A tyrosine on one of the target's helices stands among glycine, isoleucine and methionine side chains and backbone, offering an aromatic ring for a binder to lean on. The target is a MarR family winged helix-turn-helix transcriptional regulator from Algihabitans, or possibly one domain of it.

Target sequence: MNPTPAAETLAEPSEDSTDGERAHGLQFEGVGARLREAYRLYMKALQDRLADENVPIGLWYFLCALWQEDGVSQRELSRRVGTVEPTAVGVLAQMERRGWVVRDRDPNDQRRRVVFLTDKGRDLRDRLKPVFESMEQPEVLGLAGQDLTLLCDLLEKLSRSVERSRLLRGI

Starting minibinder, 63 residues: MLEEFMESLNDQQRNDLRILMWMVIDDPDDPEVQRLLRDFLREVGLSEEEIEEVIREGKVYWR

That tyrosine is the target's Y61, and the binder's second helix lies across it. The binder has a Y61 of its own, in its fourth helix. All structures here are models, and every verdict on binding is a prediction drawn from them, not a measurement. Each mutant is built on the baseline, the best design so far, and compared with it.

Does D to S at position 11 weaken the interaction with the target? No, the predicted interaction is essentially unaffected. Neither side chain makes steady contact from this spot in the binder's second helix. The binder's R18 gains a hydrogen bond to target Y39, to no clear benefit, and the baseline stays.

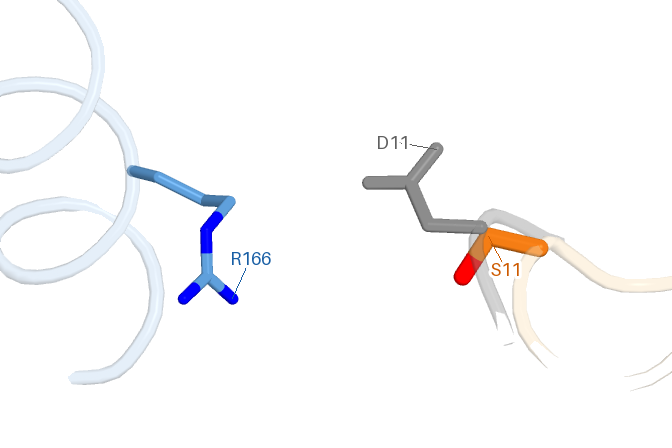
D to S at position 11 is shown with target R166, with the old side chain gray, the new one orange and target residues blue. Here and below, any dashes link polar atoms that lie close in one sampled model; the text goes by what most predictions agree on, which may be fewer bonds.

Is the mutant with R to Y at position 18 and I to V at position 19 predicted to strengthen or weaken binding? To weaken it greatly. In the baseline, both second-helix residues rest against target Y61, and I19 also meets target T87. Valine may leave a gap, but the mutant cannot be placed reliably and neither edit can be singled out. Both are dropped.

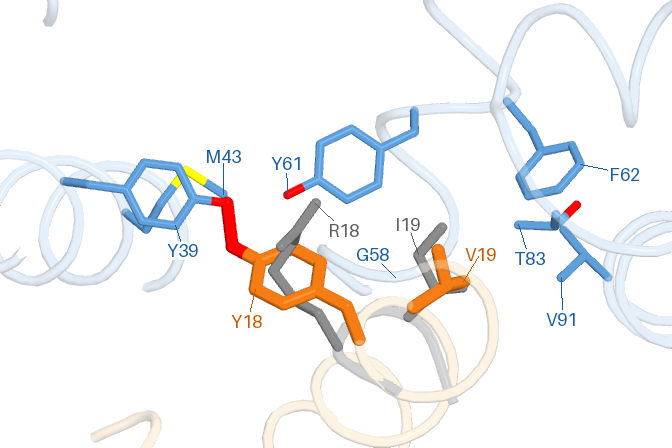
R to Y at position 18 and I to V at position 19 appear with target Y39, Y61 and T83.

How do W to Q at position 22 and W to Y at position 62 alter recognition of the target? Predicted recognition worsens sharply. The binder's W22 nestles against target M43, I57, G58 and Y61, while W62, in the fourth helix, only grazes target K44 and Q47. Losing the well-packed ring is the likelier cause, though the edits come together and yield no trustworthy complex. The baseline stands.

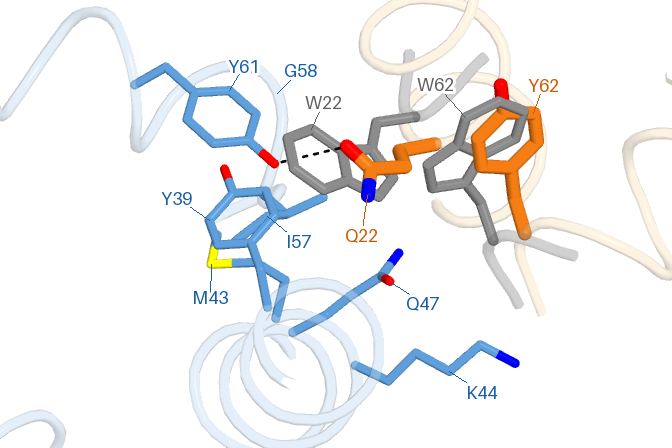
W to Q at position 22 and W to Y at position 62 appear with target M43, K44, I57 and Y61.

What is the predicted effect of I to L at position 19 with L to I at position 36? Negative. The binder's I19 lies against target Y61 and T87, and L36, in the third helix, against target P86. The swaps only move a branch, so shape may matter, but the mutant's placement is too uncertain to tell. Neither is kept.

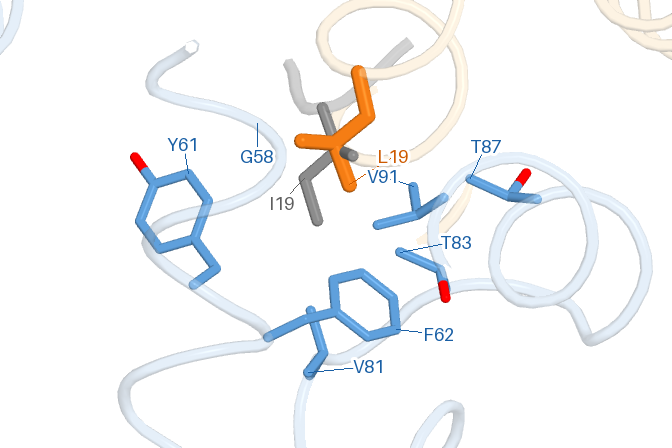
I to L at position 19 is drawn with target Y61, F62 and T87.

Would D to H at position 30 hurt how the binder sticks? Yes, it is predicted to hurt. The binder's D30, in a loop, forms a salt bridge with target R97. The new contacts are unknown, but histidine lacks the negative charge that pairing needs, a plausible cause. Aspartate stays.

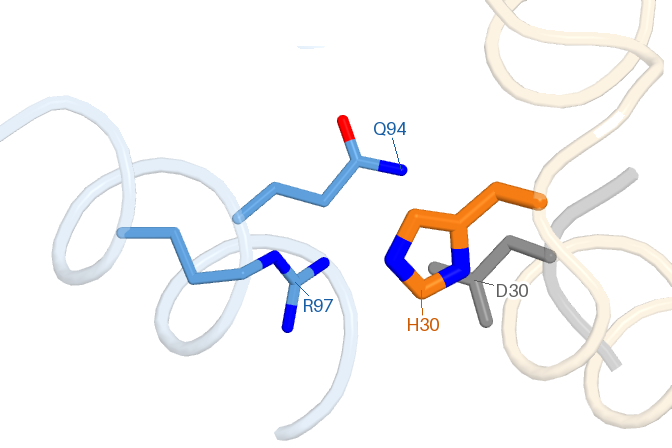
D to H at position 30 is drawn with target Q94 and R97.

Would R to I at position 63 be preferred over the baseline? No, the baseline is predicted to bind better and is retained. The binder's terminal residue hydrogen-bonds to target K44 through its backbone, which isoleucine could also do. With no dependable model of the mutant complex, the contacts leave this loss unexplained.

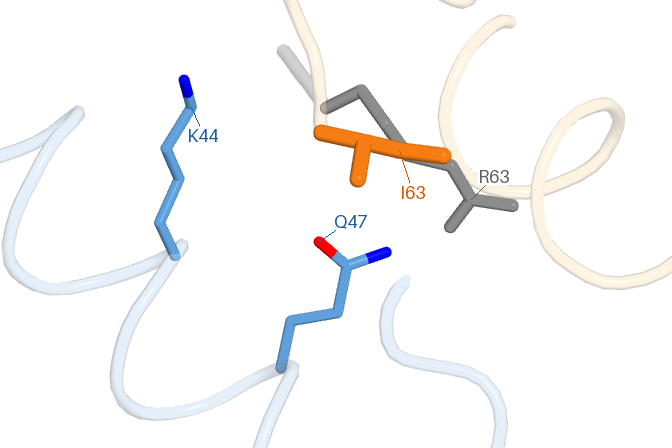
R to I at position 63 is shown beside target K44 and Q47.

Does D to E at position 16 weaken the interaction? Yes, the modelled interaction weakens. From the second helix, D16 presses against target T83 and V84, hydrogen-bonding to the V84 backbone and to T87. Glutamate keeps the charge but may be too long, although no reliable arrangement emerges to confirm this. The edit is dropped.

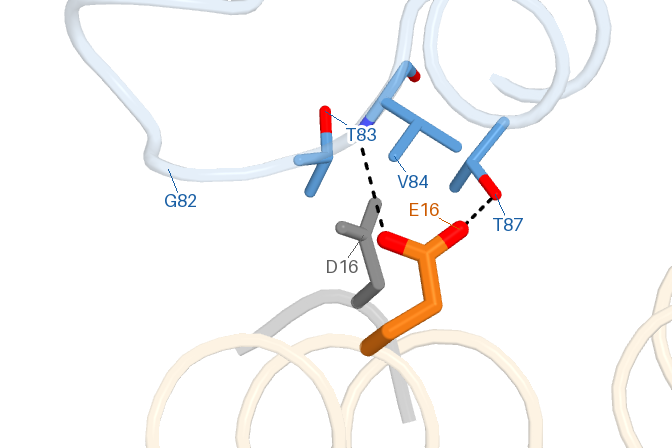
D to E at position 16 is shown with target T83, V84 and T87.

Is L to I at position 20 predicted to strengthen or weaken binding? To weaken it, by a wide margin. The binder's L20 touches target T87. Isoleucine branches closer to the backbone and might disturb that fit or the second helix itself, but the mutant's position is unresolved and the old contact hardly explains so large a loss. Leucine remains.

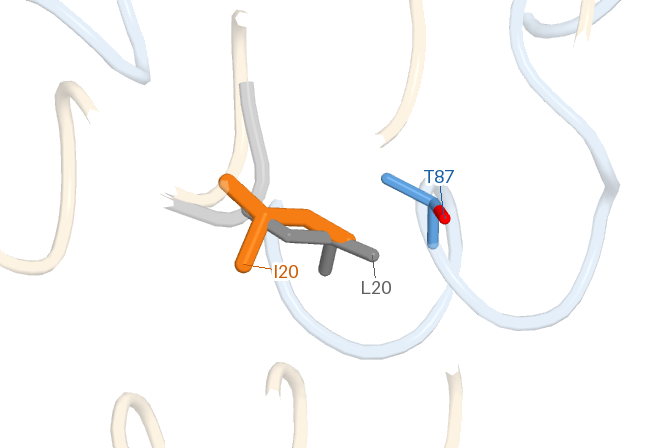
L to I at position 20 is drawn against target T87.

How does Q to D at position 12 alter recognition? Predicted recognition worsens. Early in the second helix, Q12 lies against target T83 and hydrogen-bonds to its backbone. Aspartate is shorter and cannot normally donate a hydrogen bond, which may matter, though the model gives it no firm placement. The baseline is unchanged.

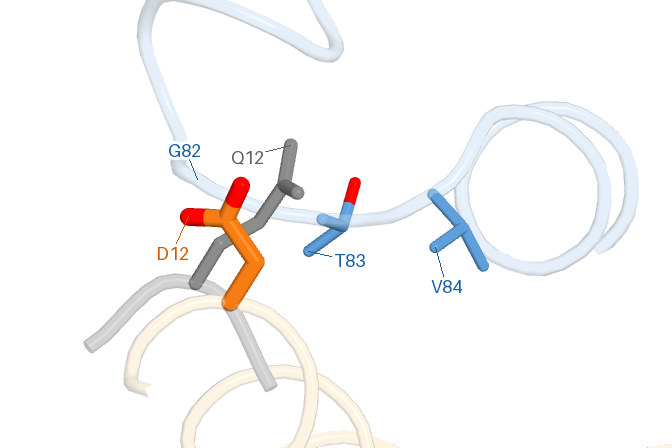
Q to D at position 12 appears with target G82, T83 and V84.

What is the predicted effect of D to S at position 16? Positive. Serine keeps the hydrogen bond to the backbone of target V84 and now rests on T87, giving up the hydrogen bond to T87 and the packing on T83 and V84. Elsewhere, the binder's I19 gains contact with target G58 as W22 and D26 lose it, and D26 bonds to target Q47. Given the glutamate result, a small, neutral side chain seems to suit this spot. This mutant becomes the baseline.

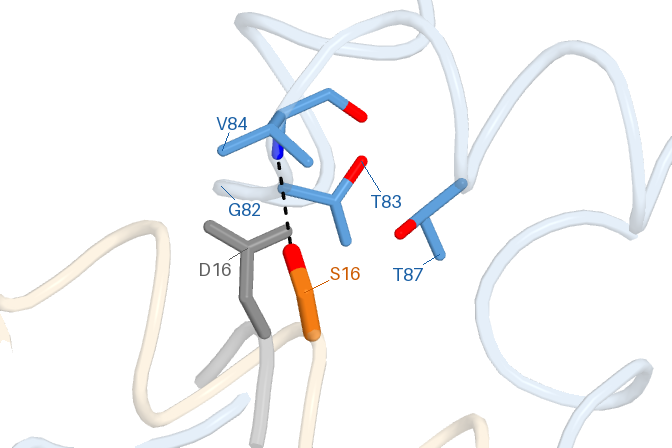
D to S at position 16 appears with target T83, V84 and T87.

Would D to W at position 26 with F to H at position 40 hurt binding? No, the pair is predicted to help. At the end of the second helix, tryptophan trades aspartate's hydrogen bonds to target Q47 and the I57 backbone for a broad contact over A51, N54, V55 and P56. In the third helix, histidine only brushes target V84, which phenylalanine packed against. The binder's S16 and D30 also gain hydrogen bonds to target T87 and Q94, respectively. The new ring plausibly drives the gain, but is not tested alone. Both edits enter the baseline.

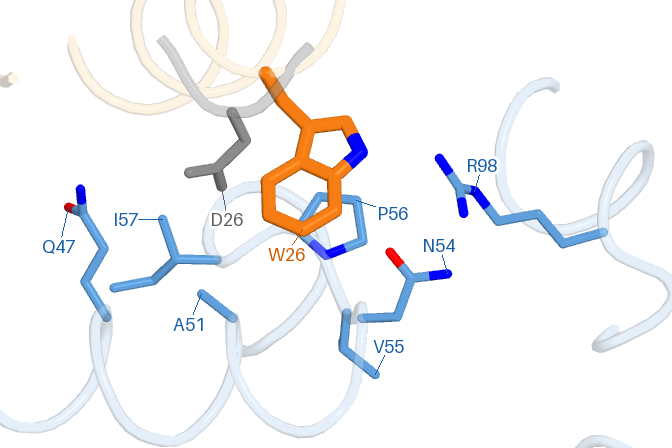
D to W at position 26 is shown with target A51, N54, V55 and P56.

Would M to F at position 23 be preferred over the baseline? No, the baseline is expected to bind better. In the second helix, M23 fits against target L59, V91 and Q94. Phenylalanine keeps these and adds G58, so lost contacts are not the explanation; perhaps a rigid ring fits less comfortably than a flexible chain. Methionine stays.

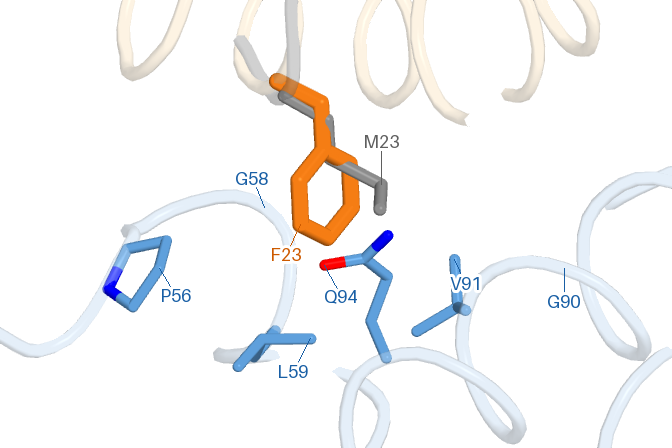
M to F at position 23 is drawn with target G58, L59, V91 and Q94.

Do W to V at position 26 and V to T at position 33 weaken the interaction? Yes, the predicted weakening is large. Valine touches target Q47 and P56 but uncovers A51, N54 and V55. In the third helix, threonine replaces packing on target Q94 with a hydrogen bond. The lost coverage may be responsible, though position 33 could contribute. Both edits are discarded.

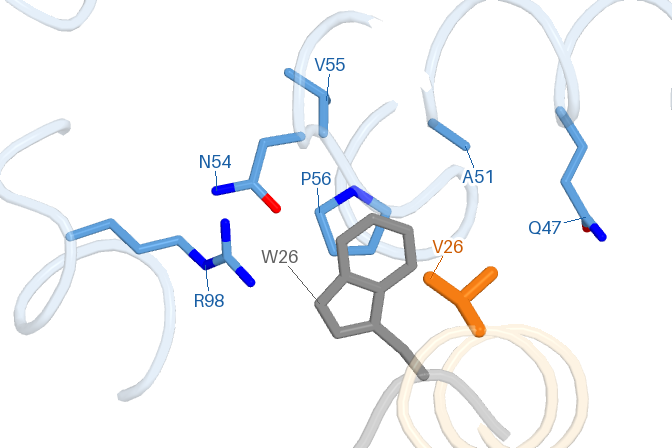
W to V at position 26 appears with target Q47, A51, N54 and P56.

Is N to Q at position 15 with R to Q at position 18 predicted to strengthen or weaken binding? To strengthen it. The longer Q15 keeps a hydrogen bond to the backbone of target V81, loses the one to G82, and packs on G82 and target Y61. Q18 hydrogen-bonds to target Y39, which arginine scarcely reaches in the baseline. The binder's Y61 also regains contact with target R40. Either glutamine could be responsible, and both join the baseline.

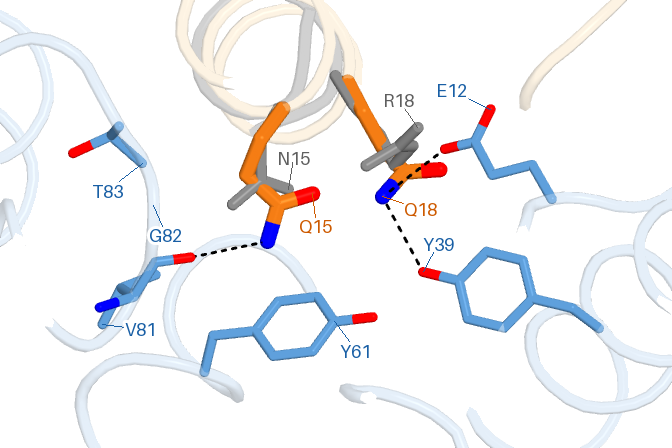
N to Q at position 15 and R to Q at position 18 are shown with target Y39, Y61, V81 and G82.

How do Q to L at position 18 and W to L at position 22 alter recognition? Predicted recognition becomes far worse. L18 cannot hydrogen-bond to target Y39 and only skims it. L22 keeps target I57 but loses M43, G58, Y61 and the tryptophan's hydrogen bond to Q47. The binder's Q15 also leaves target Y61, while M23 gains target G58 and L59. Leucine probably underfills the space at 22, though the edits are not separated. The baseline holds.

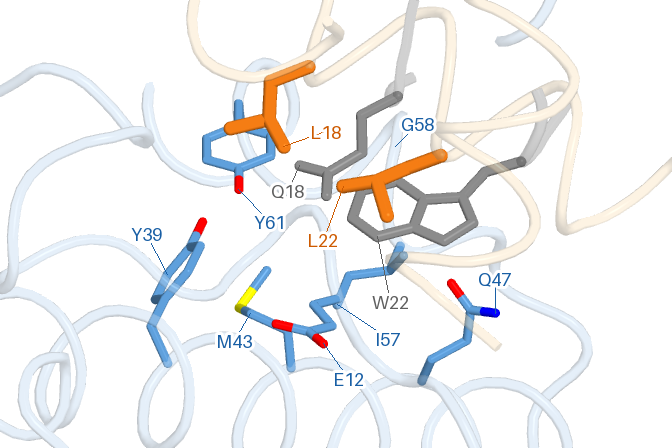
Q to L at position 18 and W to L at position 22 are drawn with target Y39, M43, I57 and Y61.

What is the predicted effect of Y to N at binder position 61? Negative. The binder's tyrosine lies against target E15 and R40, whereas asparagine makes no lasting contact, presumably for lack of reach and surface. Tyrosine is kept.

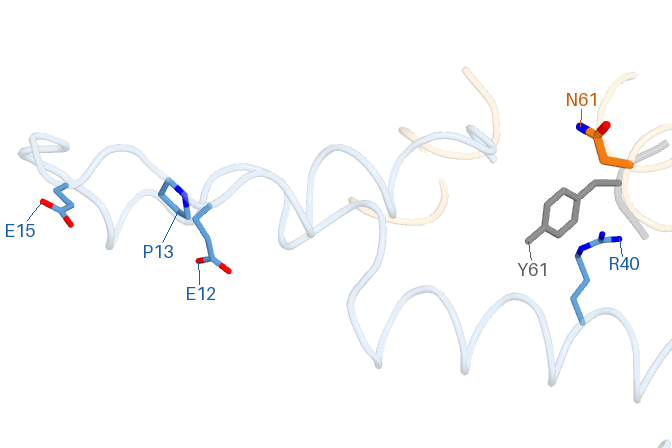
Y to N at binder position 61 appears with target E15 and R40.

Would E to I at position 3 hurt binding? No, it is predicted to have little effect. In the first helix, E3 sits near the like-charged target E15. Isoleucine removes that possible repulsion but makes only glancing contact with target R36, suggesting a peripheral position. The baseline stays.

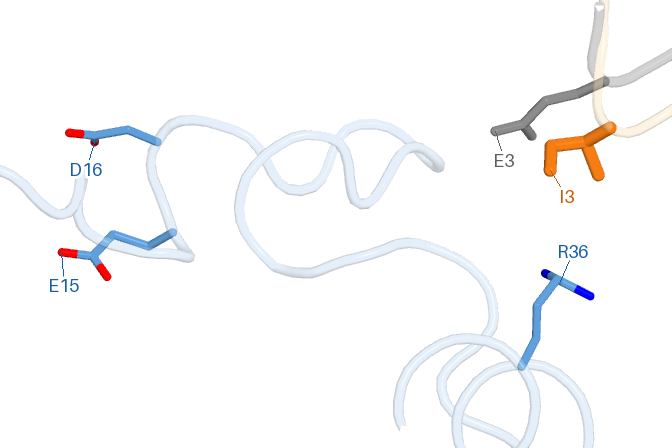
E to I at position 3 is shown with target E15, D16 and R36.

The best design overall carries N to Q at position 15, D to S at 16, R to Q at 18, D to W at 26 and F to H at 40. Its interface is modelled with confidence, and it is predicted to bind far better than the starting design.

Final sequence: MLEEFMESLNDQQRQSLQILMWMVIWDPDDPEVQRLLRDHLREVGLSEEEIEEVIREGKVYWR

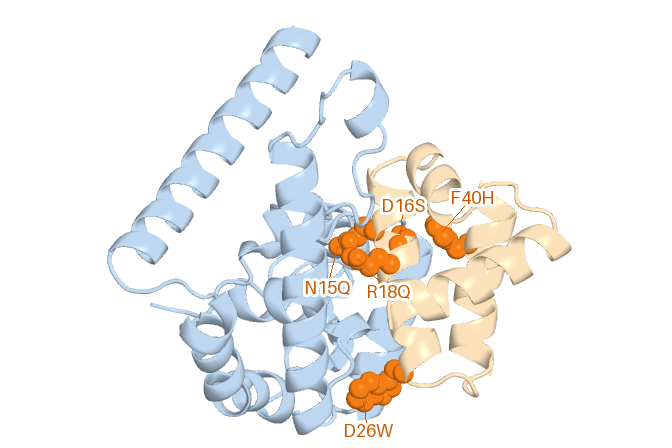
The final complex shows the target in pale blue, the binder in pale orange and the changed side chains as orange spheres.

The predictions favor an interface carried by the binder's second helix. They favor tryptophan at 22 against target M43, I57, G58 and Y61, and tryptophan at 26 over target A51 and the loop from N54 to P56, although both were only tested alongside other edits. Nearby, they favor keeping I19, L20 and a flexible M23.

Along the target's stretch from V81 to T87, the models favor neutral polar side chains of suitable length: glutamine at 12 and 15, and a small serine at 16. Glutamine at 18 reaches target Y39. At the edges, they favor an acid at 30 facing target R97, tyrosine at 61 against target R40, and arginine at 63, while 3 and 11 tolerate the edits tried.

The changes to avoid, on these predictions, are shrinking either interface tryptophan, putting acids at 12 or 16, placing phenylalanine at 23, and treating leucine and isoleucine as interchangeable.